The target was the integrase DNA-binding domain-containing protein of Orientia tsutsugamushi.

Target sequence: MESISLKLTNRLLRKIKIPNEGTLIIHDEGEAKLKVKVSCTERKILSFEKKFRKEGIKIKIGEFPDLSIKEARKKAKELEN

Starting antibody Fv (VH and VL, each numbered sequentially): VH: EVQLQQSGAELVKAGASVKLSCPASGLTIRRHYMHWVKQRPEQGLEWIGRIDVRSGSTKFDPKFQGKATITADTSSNTAYLQLSSLTSEDTAVYYCARDEDGSMAYWGQGTTLTVSS VL: DIQMTQSSSSFSVSLGDRVTITCKATEDVEGEVAWYQQKPGSAPRLLISGATTLQTGVPSRFSGSGSGKDYTLSITSLQTEDVATYYCQQYDNFPYTFGGGTKLEIK

Predicted starting complex, target first:
């Protein structure tokens, strides 16, 4: 499992190289608790992840491109609050 | 040759519903988004919404929520726009278009809808 | 919603002119801007995608530029067939939105 941090944009996700196996995790520099999983099956799942009392809370927000990055950040901010 | 051959002009009474079709030839819609765009006489372009033809998932401009329904049929390679509760405000040319990476690269010729009282 | 504003609704132009059409977004749209040409009685034609990418079959006298909120379409050496209405459109966030259009008219 490979993980990187980048500012997510719609263009980045359209052009990202699909991993040969497993998943690539991208942590959004624009919204710290937003991430995307890019699978070797070409799916791009957007999720919110937060630690609460050393326990990971992970919520699927949606899938790109049906969910835009601006929509995903908005949903992540709403879940944070 | 790639073509989106929209259905012919429609004259429909206010209060009724209409379903416009956008059959495609020379290209598939199966793995694409199909958009619908409204243009009232001598006015600009308004995005209505789009459908992910693979999943059936739709997105709409809020102004068309409850007014417009977008569907697609992969077996006939056709996208559809249904408009309900028609008023004179719905008199317009309606375009379908196929998405290419977010922009609309292929356009139908448009269907003129006239709503009479 | 992101609004796209084209400040001029029309320009009077002469053949051979360099024409610049501007479009301003209410939010940063990350270069997710398309430009369309529409002639009377016809569907729009995609000219530029991604703010700068010229589409196949579009003459090289067309170009796009801009970033953030501010985008331009330029036509060098205007030809008669370039007389049309031009629309910008953002596709960075839903709903997708068009500018109001800019019509070119020959003097």
């Amino acid at each position: 499992m490979e993980s990187i941090s980048l500012k997510l944009t719609n263009r980045l996700l359209r052009k990202i190289k699909i991993p040969n196996e497993g998943t690539l995790i991208i942590h959004d520099e624009g919204e710290a608790k937003l991430k995307v999983k890019v699978s070797c099956t070409e799916r791009k799942i957007l999720s919110f992840e937060k630690k609460f009392r050393k326990e990971g809370i992970k919520i699927k927000i949606g899938e790109f491109p049906d969910l835009s990055i601006k929509e995903a950040r908005k949903k992540a901010k709403e879940l944070e609050n | 040759e790639v073509q989106l051959q929209q259905s012919g002009a429609e004259l429909v009474k206010a209060g009724a519903s209409v379903k416009l079709s956008c059959p495609a030839s020379g290209l598939t819609i199966r793995r694409h988004y199909m958009h619908w765009v409204k243009q009232r006489p001598e006015q600009g372009l308004e995005w209505i919404g789009r459908i992910d033809v693979r999943s059936g998932s739709t997105k709409f401009d809020p102004k068309f929520q409850g007014k417009a329904t977008i569907t697609a049929d992969t077996s006939s390679n056709t996208a559809y726009l249904q408009l309900s509760s028609l008023t004179s405000e719905d008199t317009a040319v309606y375009y379908c278009a196929r998405d290419e990476d977010g922009s609309m690269a292929y356009w139908g010729q448009g269907t003129t809808l006239t709503v009479s009282s | 919603d992101i609004q796209m504003t084209q400040s001029s609704s029309s320009f009077s132009v002469s053949l051979g002119d360099r024409v610049t059409i501007t479009c301003k977004a209410t939010e940063d749209v990350e270069g997710e801007v398309a430009w369309y040409q529409q002639k009377p009685g016809s569907a729009p034609r995609l000219l530029i995608s991604g703010a700068t990418t010229l589409q196949t079959g579009v003459p090289s006298r067309f170009s796009g530029s801009g970033s953030g909120k501010d985008y331009t379409l330029s036509i060098t050496s205007l030809q008669t067939e370039d007389v049309a209405t031009y629309y910008c459109q953002q596709y960075d966030n839903f709903p997708y939105t068009f500018g109001g259009g800019t019509k070119l008219e020959i003097k």

Nothing was measured: all structures and effects on binding are model predictions.

## Design 1: VH K59E

VH K59, in CDR-H2, lay against target D66 and formed a salt bridge with target E71. With K59E, the Fv was predicted to bind far more weakly than the starting design, which remained the running best. No reliable complex emerged. The mutation removed the salt bridge and probably set a carboxylate against two acidic target residues.

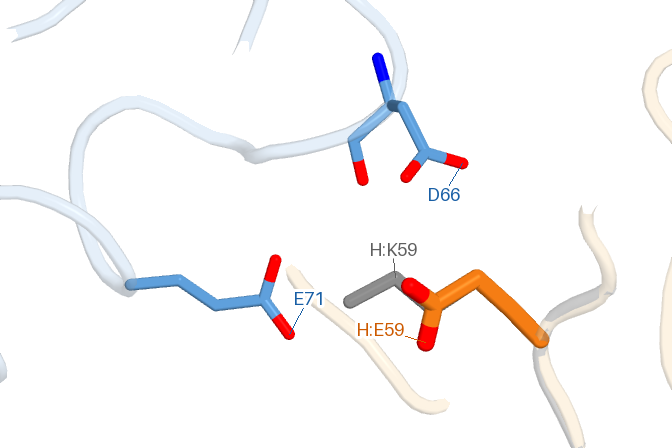
VH K59E overlaid on the earlier pose near target D66 and E71, with the old side chain gray, the new one orange and target residues blue. Throughout, dashed lines are the polar contacts of just the one model drawn; the discussion ignores those that don't recur across predictions.

## Design 2: VH V53A

VH V53, also in CDR-H2, made no persistent contact with the target. The V53A design was predicted to bind more tightly and became the running best. Alanine did not engage the target either, so the contacts do not explain the gain. An indirect effect on the loop is possible.

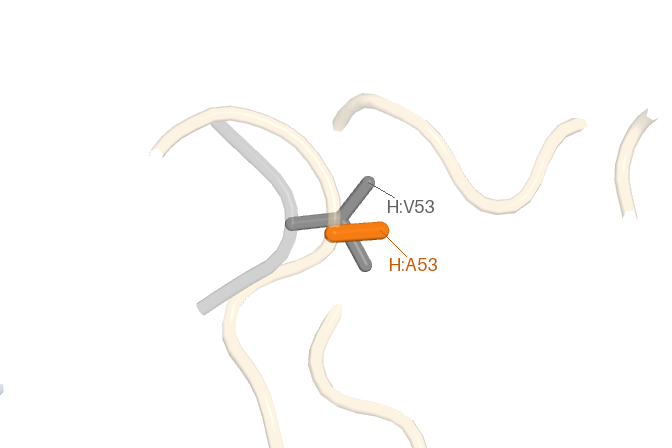
VH V53A, with no target residue close enough to be shown.

## Design 3: VL Y91D

VL Y91, in CDR-L3, only grazed target N10 and R14. Replacing it with aspartate gave much weaker predicted binding, and the mutation was dropped. The Fv could not be placed on the target with confidence, although an acid might seem suited to the nearby arginine. The tyrosine ring may support the surrounding loops, a role its slight target contacts would not reveal.

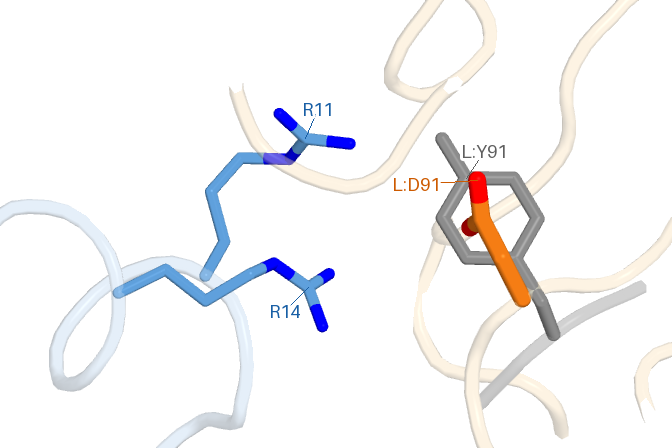
VL Y91D with target R11 and R14.

## Design 4: VH D101Y

VH D101, in CDR-H3, made only marginal contact with target R14. The D101Y design was predicted to bind far more weakly than the running best and was set aside. It had no dependable binding pose. Tyrosine removed a negative charge near target R14 and K15 and added a bulky ring, and either change could have been responsible.

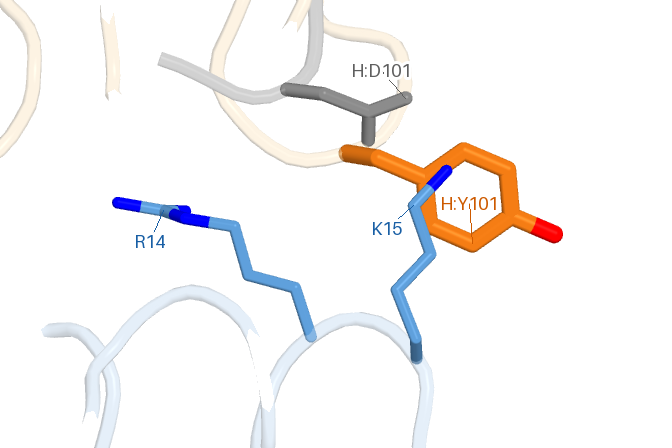
VH D101Y beside target R14 and K15.

## Design 5: VL D92N

VL D92, in CDR-L3, made hydrogen bonds to target N10, one involving backbone, and both rested against target K70 and formed a salt bridge with it. Predicted binding was far weaker with asparagine, so D92 was retained. No trustworthy pose was obtained. Asparagine has nearly the same shape and can still form hydrogen bonds, which points to the lost charge as the likely cause.

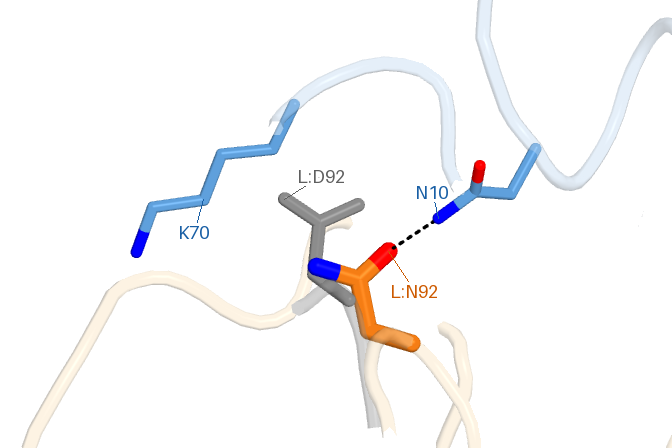
VL D92N with target N10 and K70.

## Design 6: VH K59D

In the running best, VH K59 donated a hydrogen bond to the backbone of target D66 and paired with target E71. The K59D design was predicted to bind much more weakly and was discarded. As with glutamate, the position of the Fv was left uncertain. The similar results for two acids of different length suggested that charge was the main problem.

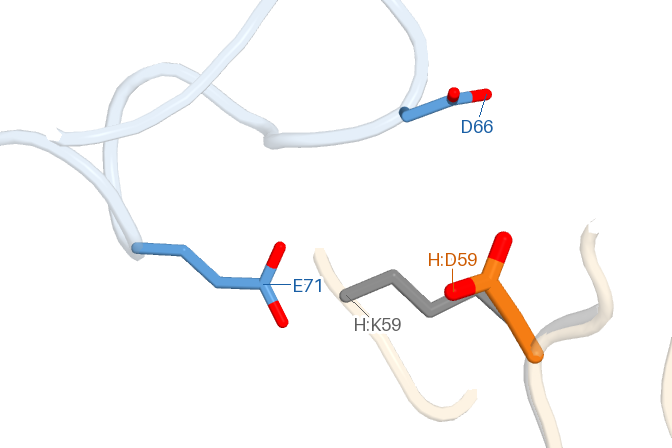
VH K59D overlaid on the earlier pose, with target D66 and E71.

## Design 7: VH K59R

The same VH lysine, with its hydrogen bond to the target D66 backbone and its salt bridge to target E71, was next changed to arginine. Tighter binding was predicted, and K59R joined V53A in the running best. Arginine preserved both interactions. Its guanidinium group keeps the positive charge and offers more hydrogen-bond donors, so it may have spanned the two partners with better geometry.

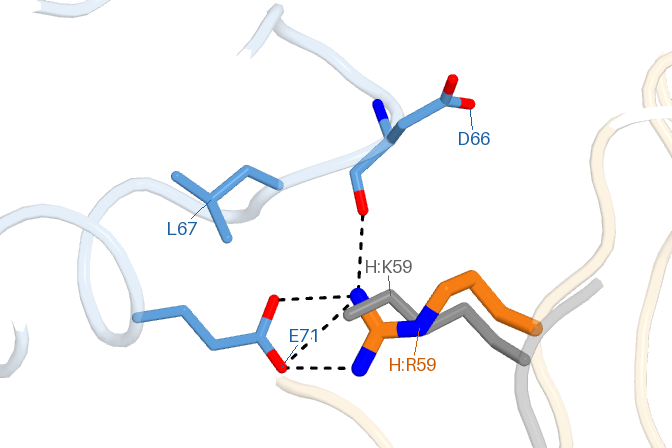
VH K59R among target D66, L67 and E71.

## Design 8: VH Y33L

VH Y33, in CDR-H1, sat against target P65. The Y33L design was predicted to bind more tightly than the running best and replaced it.

Leucine kept the contact with P65, whose nonpolar ring suits an aliphatic partner. Elsewhere, VH D101 gained salt bridges with target R14 and K15, while VL I2 lost contact with target K70 and VL G50 lost a backbone hydrogen bond to target R11. The smaller side chain may have let the Fv settle with CDR-H3 closer to the basic residues.

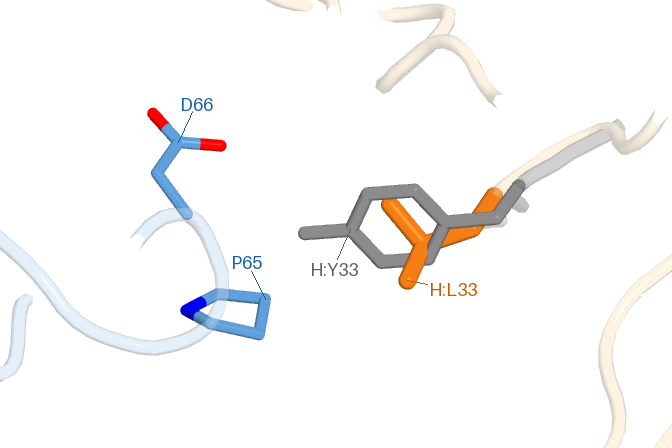
VH Y33L next to target P65 and D66.

## Design 9: VL N93D

VL N93, in CDR-L3, formed a hydrogen bond with target S68 and lay alongside target K70. Mutation to aspartate left predicted binding about the same, and the running best was unchanged. D93 kept both contacts, and VL I2 again touched K70, but the new carboxylate was close to target E71. Any attraction to the lysine may have been offset by repulsion from that glutamate.

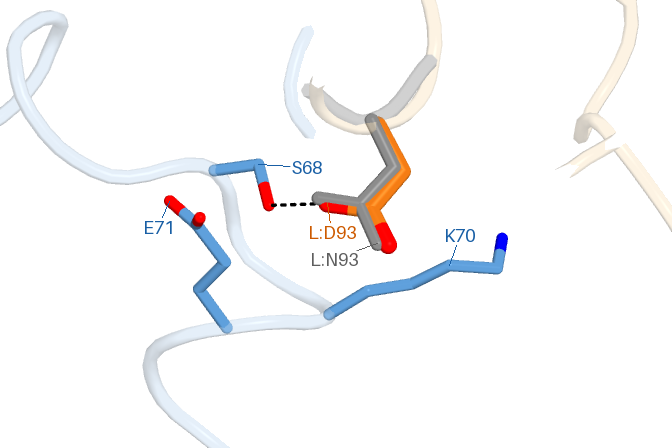
VL N93D with target S68, K70 and E71.

## Design 10: VL E32W

VL E32, in CDR-L1, formed salt bridges with target R11 and R14. With tryptophan in its place, the Fv was predicted to bind far more weakly, and the mutation was not kept. The modelling did not settle on a credible complex. Tryptophan can stack against arginine, but this apparently could not replace two charge pairs, and the large ring may also have crowded the site.

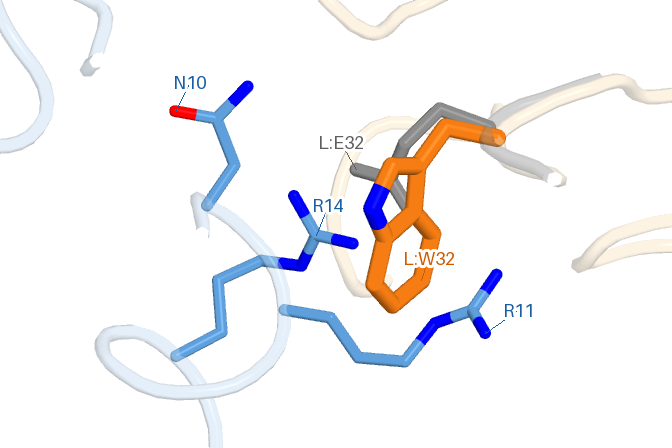
VL E32W overlaid on the earlier pose, with target N10, R11 and R14.

## Design 11: VL E27A

VL E27, in CDR-L1, brushed target K70. The E27A design was predicted to bind about as tightly as the running best and was not carried forward. Alanine had no lasting contact with the target. The glutamate probably contributed little, perhaps because K70 already had an acidic partner in VL D92.

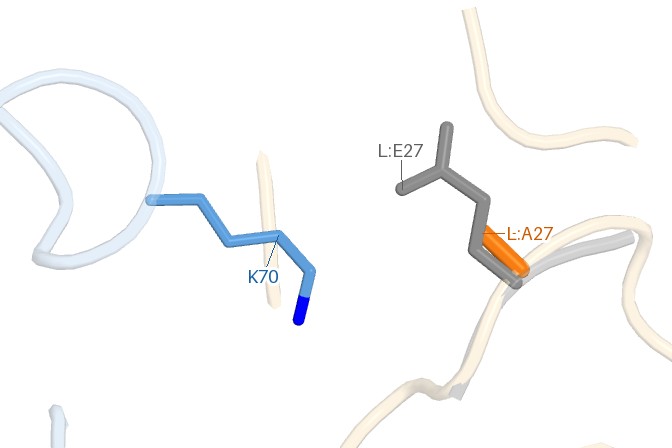
VL E27A near target K70.

## Design 12: VH R59I

VH R59 linked the backbone of target D66 to the side chain of target E71 through a hydrogen bond and a salt bridge. Isoleucine gave far weaker predicted binding, and arginine stayed.

I59 lay against D66 but made neither polar interaction. The salt bridge from VH D101 to target R14 also disappeared, as did the close packing of VL D92 with target K70 and of VL F94 with target S68. A new salt bridge between VL E27 and K70 did not compensate. Together with the other mutations at VH 59, this suggested that the position needed a positive charge, and that merely avoiding an acid was insufficient.

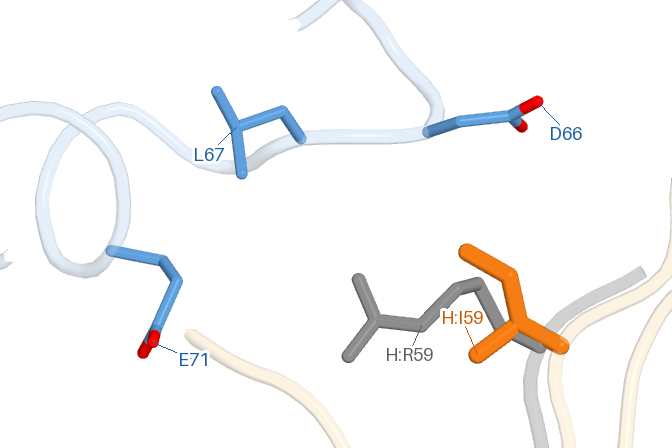
VH R59I among target D66, L67 and E71.

## Design 13: VL F94L

VL F94, in CDR-L3, rested against target S68. The F94L design was predicted to bind more weakly and was not adopted. Leucine lost that contact and only skimmed target D66 and E71. Salt bridges appeared between VH R31 and target E42 and between VL E27 and target K70, without making up the loss. The broad aromatic ring probably covered this part of the target loop better than the smaller, branched side chain.

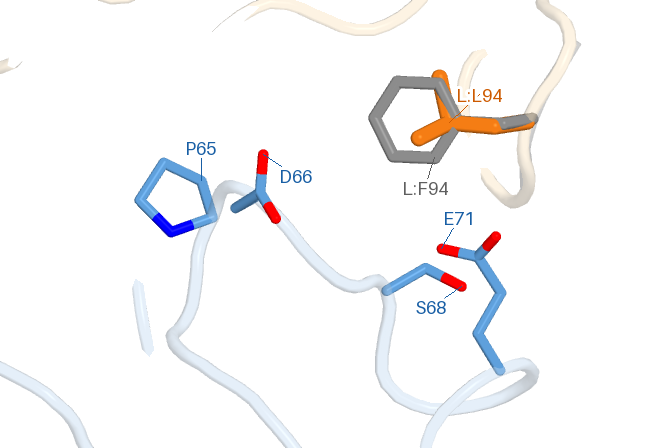
VL F94L with target P65, D66, S68 and E71.

## Design 14: VH R50G

VH R50, in CDR-H2, formed a hydrogen bond with the backbone of target P65 in the running best, having paired with target D66 in the starting design. Much weaker binding was predicted for R50G, so the arginine was kept. No convincing pose was found. Glycine removed a hydrogen-bond donor and a positive charge beside an acidic loop, and may also have left a cavity or loosened CDR-H2. These effects could not be separated.

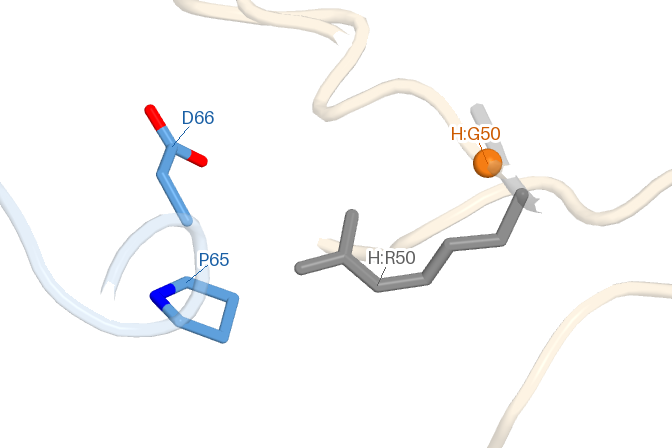
VH R50G beside target P65 and D66.

## Design 15: VL E27S

VL E27, which made only slight contact with target K70, was changed to serine. Predicted binding was essentially unchanged, and the running best stood. Serine made no sustained target contact, and VL G31 lost its backbone hydrogen bond to target R11 at no evident cost. As with alanine, the result suggested that this peripheral glutamate was dispensable.

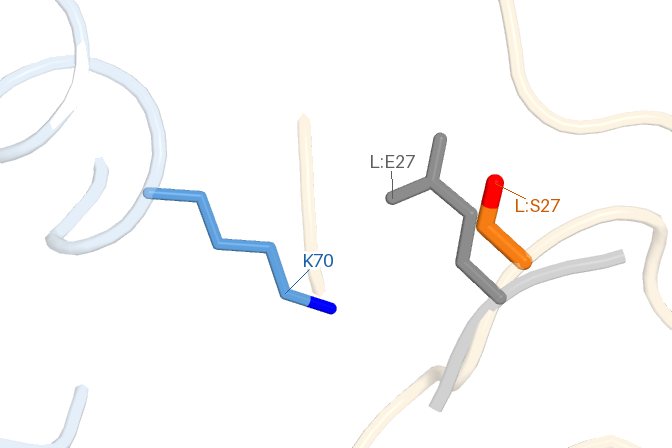
VL E27S near target K70.

## Final design and target preferences

The best design overall was design 8, which carried VH Y33L, V53A and K59R and an unchanged VL. It was predicted to bind far more tightly than the starting design, with moderate confidence in the modelled interface.

Final sequence: VH: EVQLQQSGAELVKAGASVKLSCPASGLTIRRHLMHWVKQRPEQGLEWIGRIDARSGSTRFDPKFQGKATITADTSSNTAYLQLSSLTSEDTAVYYCARDEDGSMAYWGQGTTLTVSS VL: DIQMTQSSSSFSVSLGDRVTITCKATEDVEGEVAWYQQKPGSAPRLLISGATTLQTGVPSRFSGSGSGKDYTLSITSLQTEDVATYYCQQYDNFPYTFGGGTKLEIK

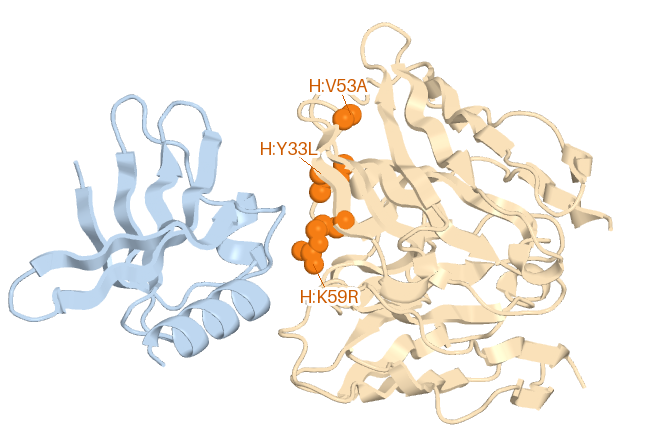
The final complex, with the target pale blue, the Fv pale orange and the side chains that differ from the start as orange spheres.

The predictions favored a binder that matched two oppositely charged target regions. The basic helical residues called for carboxylates: VL E32 for R11 and R14, VH D101 for R14 and K15, and VL D92 for K70, with hydrogen bonds to N10. The acidic region around target D66 and E71 called for a cation at VH 59, preferably arginine, and for arginine at VH 50, which reached the P65 backbone.

Packing mattered as well. Leucine was preferred to tyrosine at VH 33 against target P65, and phenylalanine to leucine at VL 94 against target S68. Away from the target, alanine was favored over valine at VH 53. VL 27 tolerated small neutral residues and VL 93 tolerated aspartate, with no predicted gain.

The predictions argued against acids or isoleucine at VH 59, glycine at VH 50, aromatic rings in place of VL E32 or VH D101, and neutralizing VL D92. They also disfavored exchanging VL Y91 for an acid, despite its light contact and the basic target surface nearby.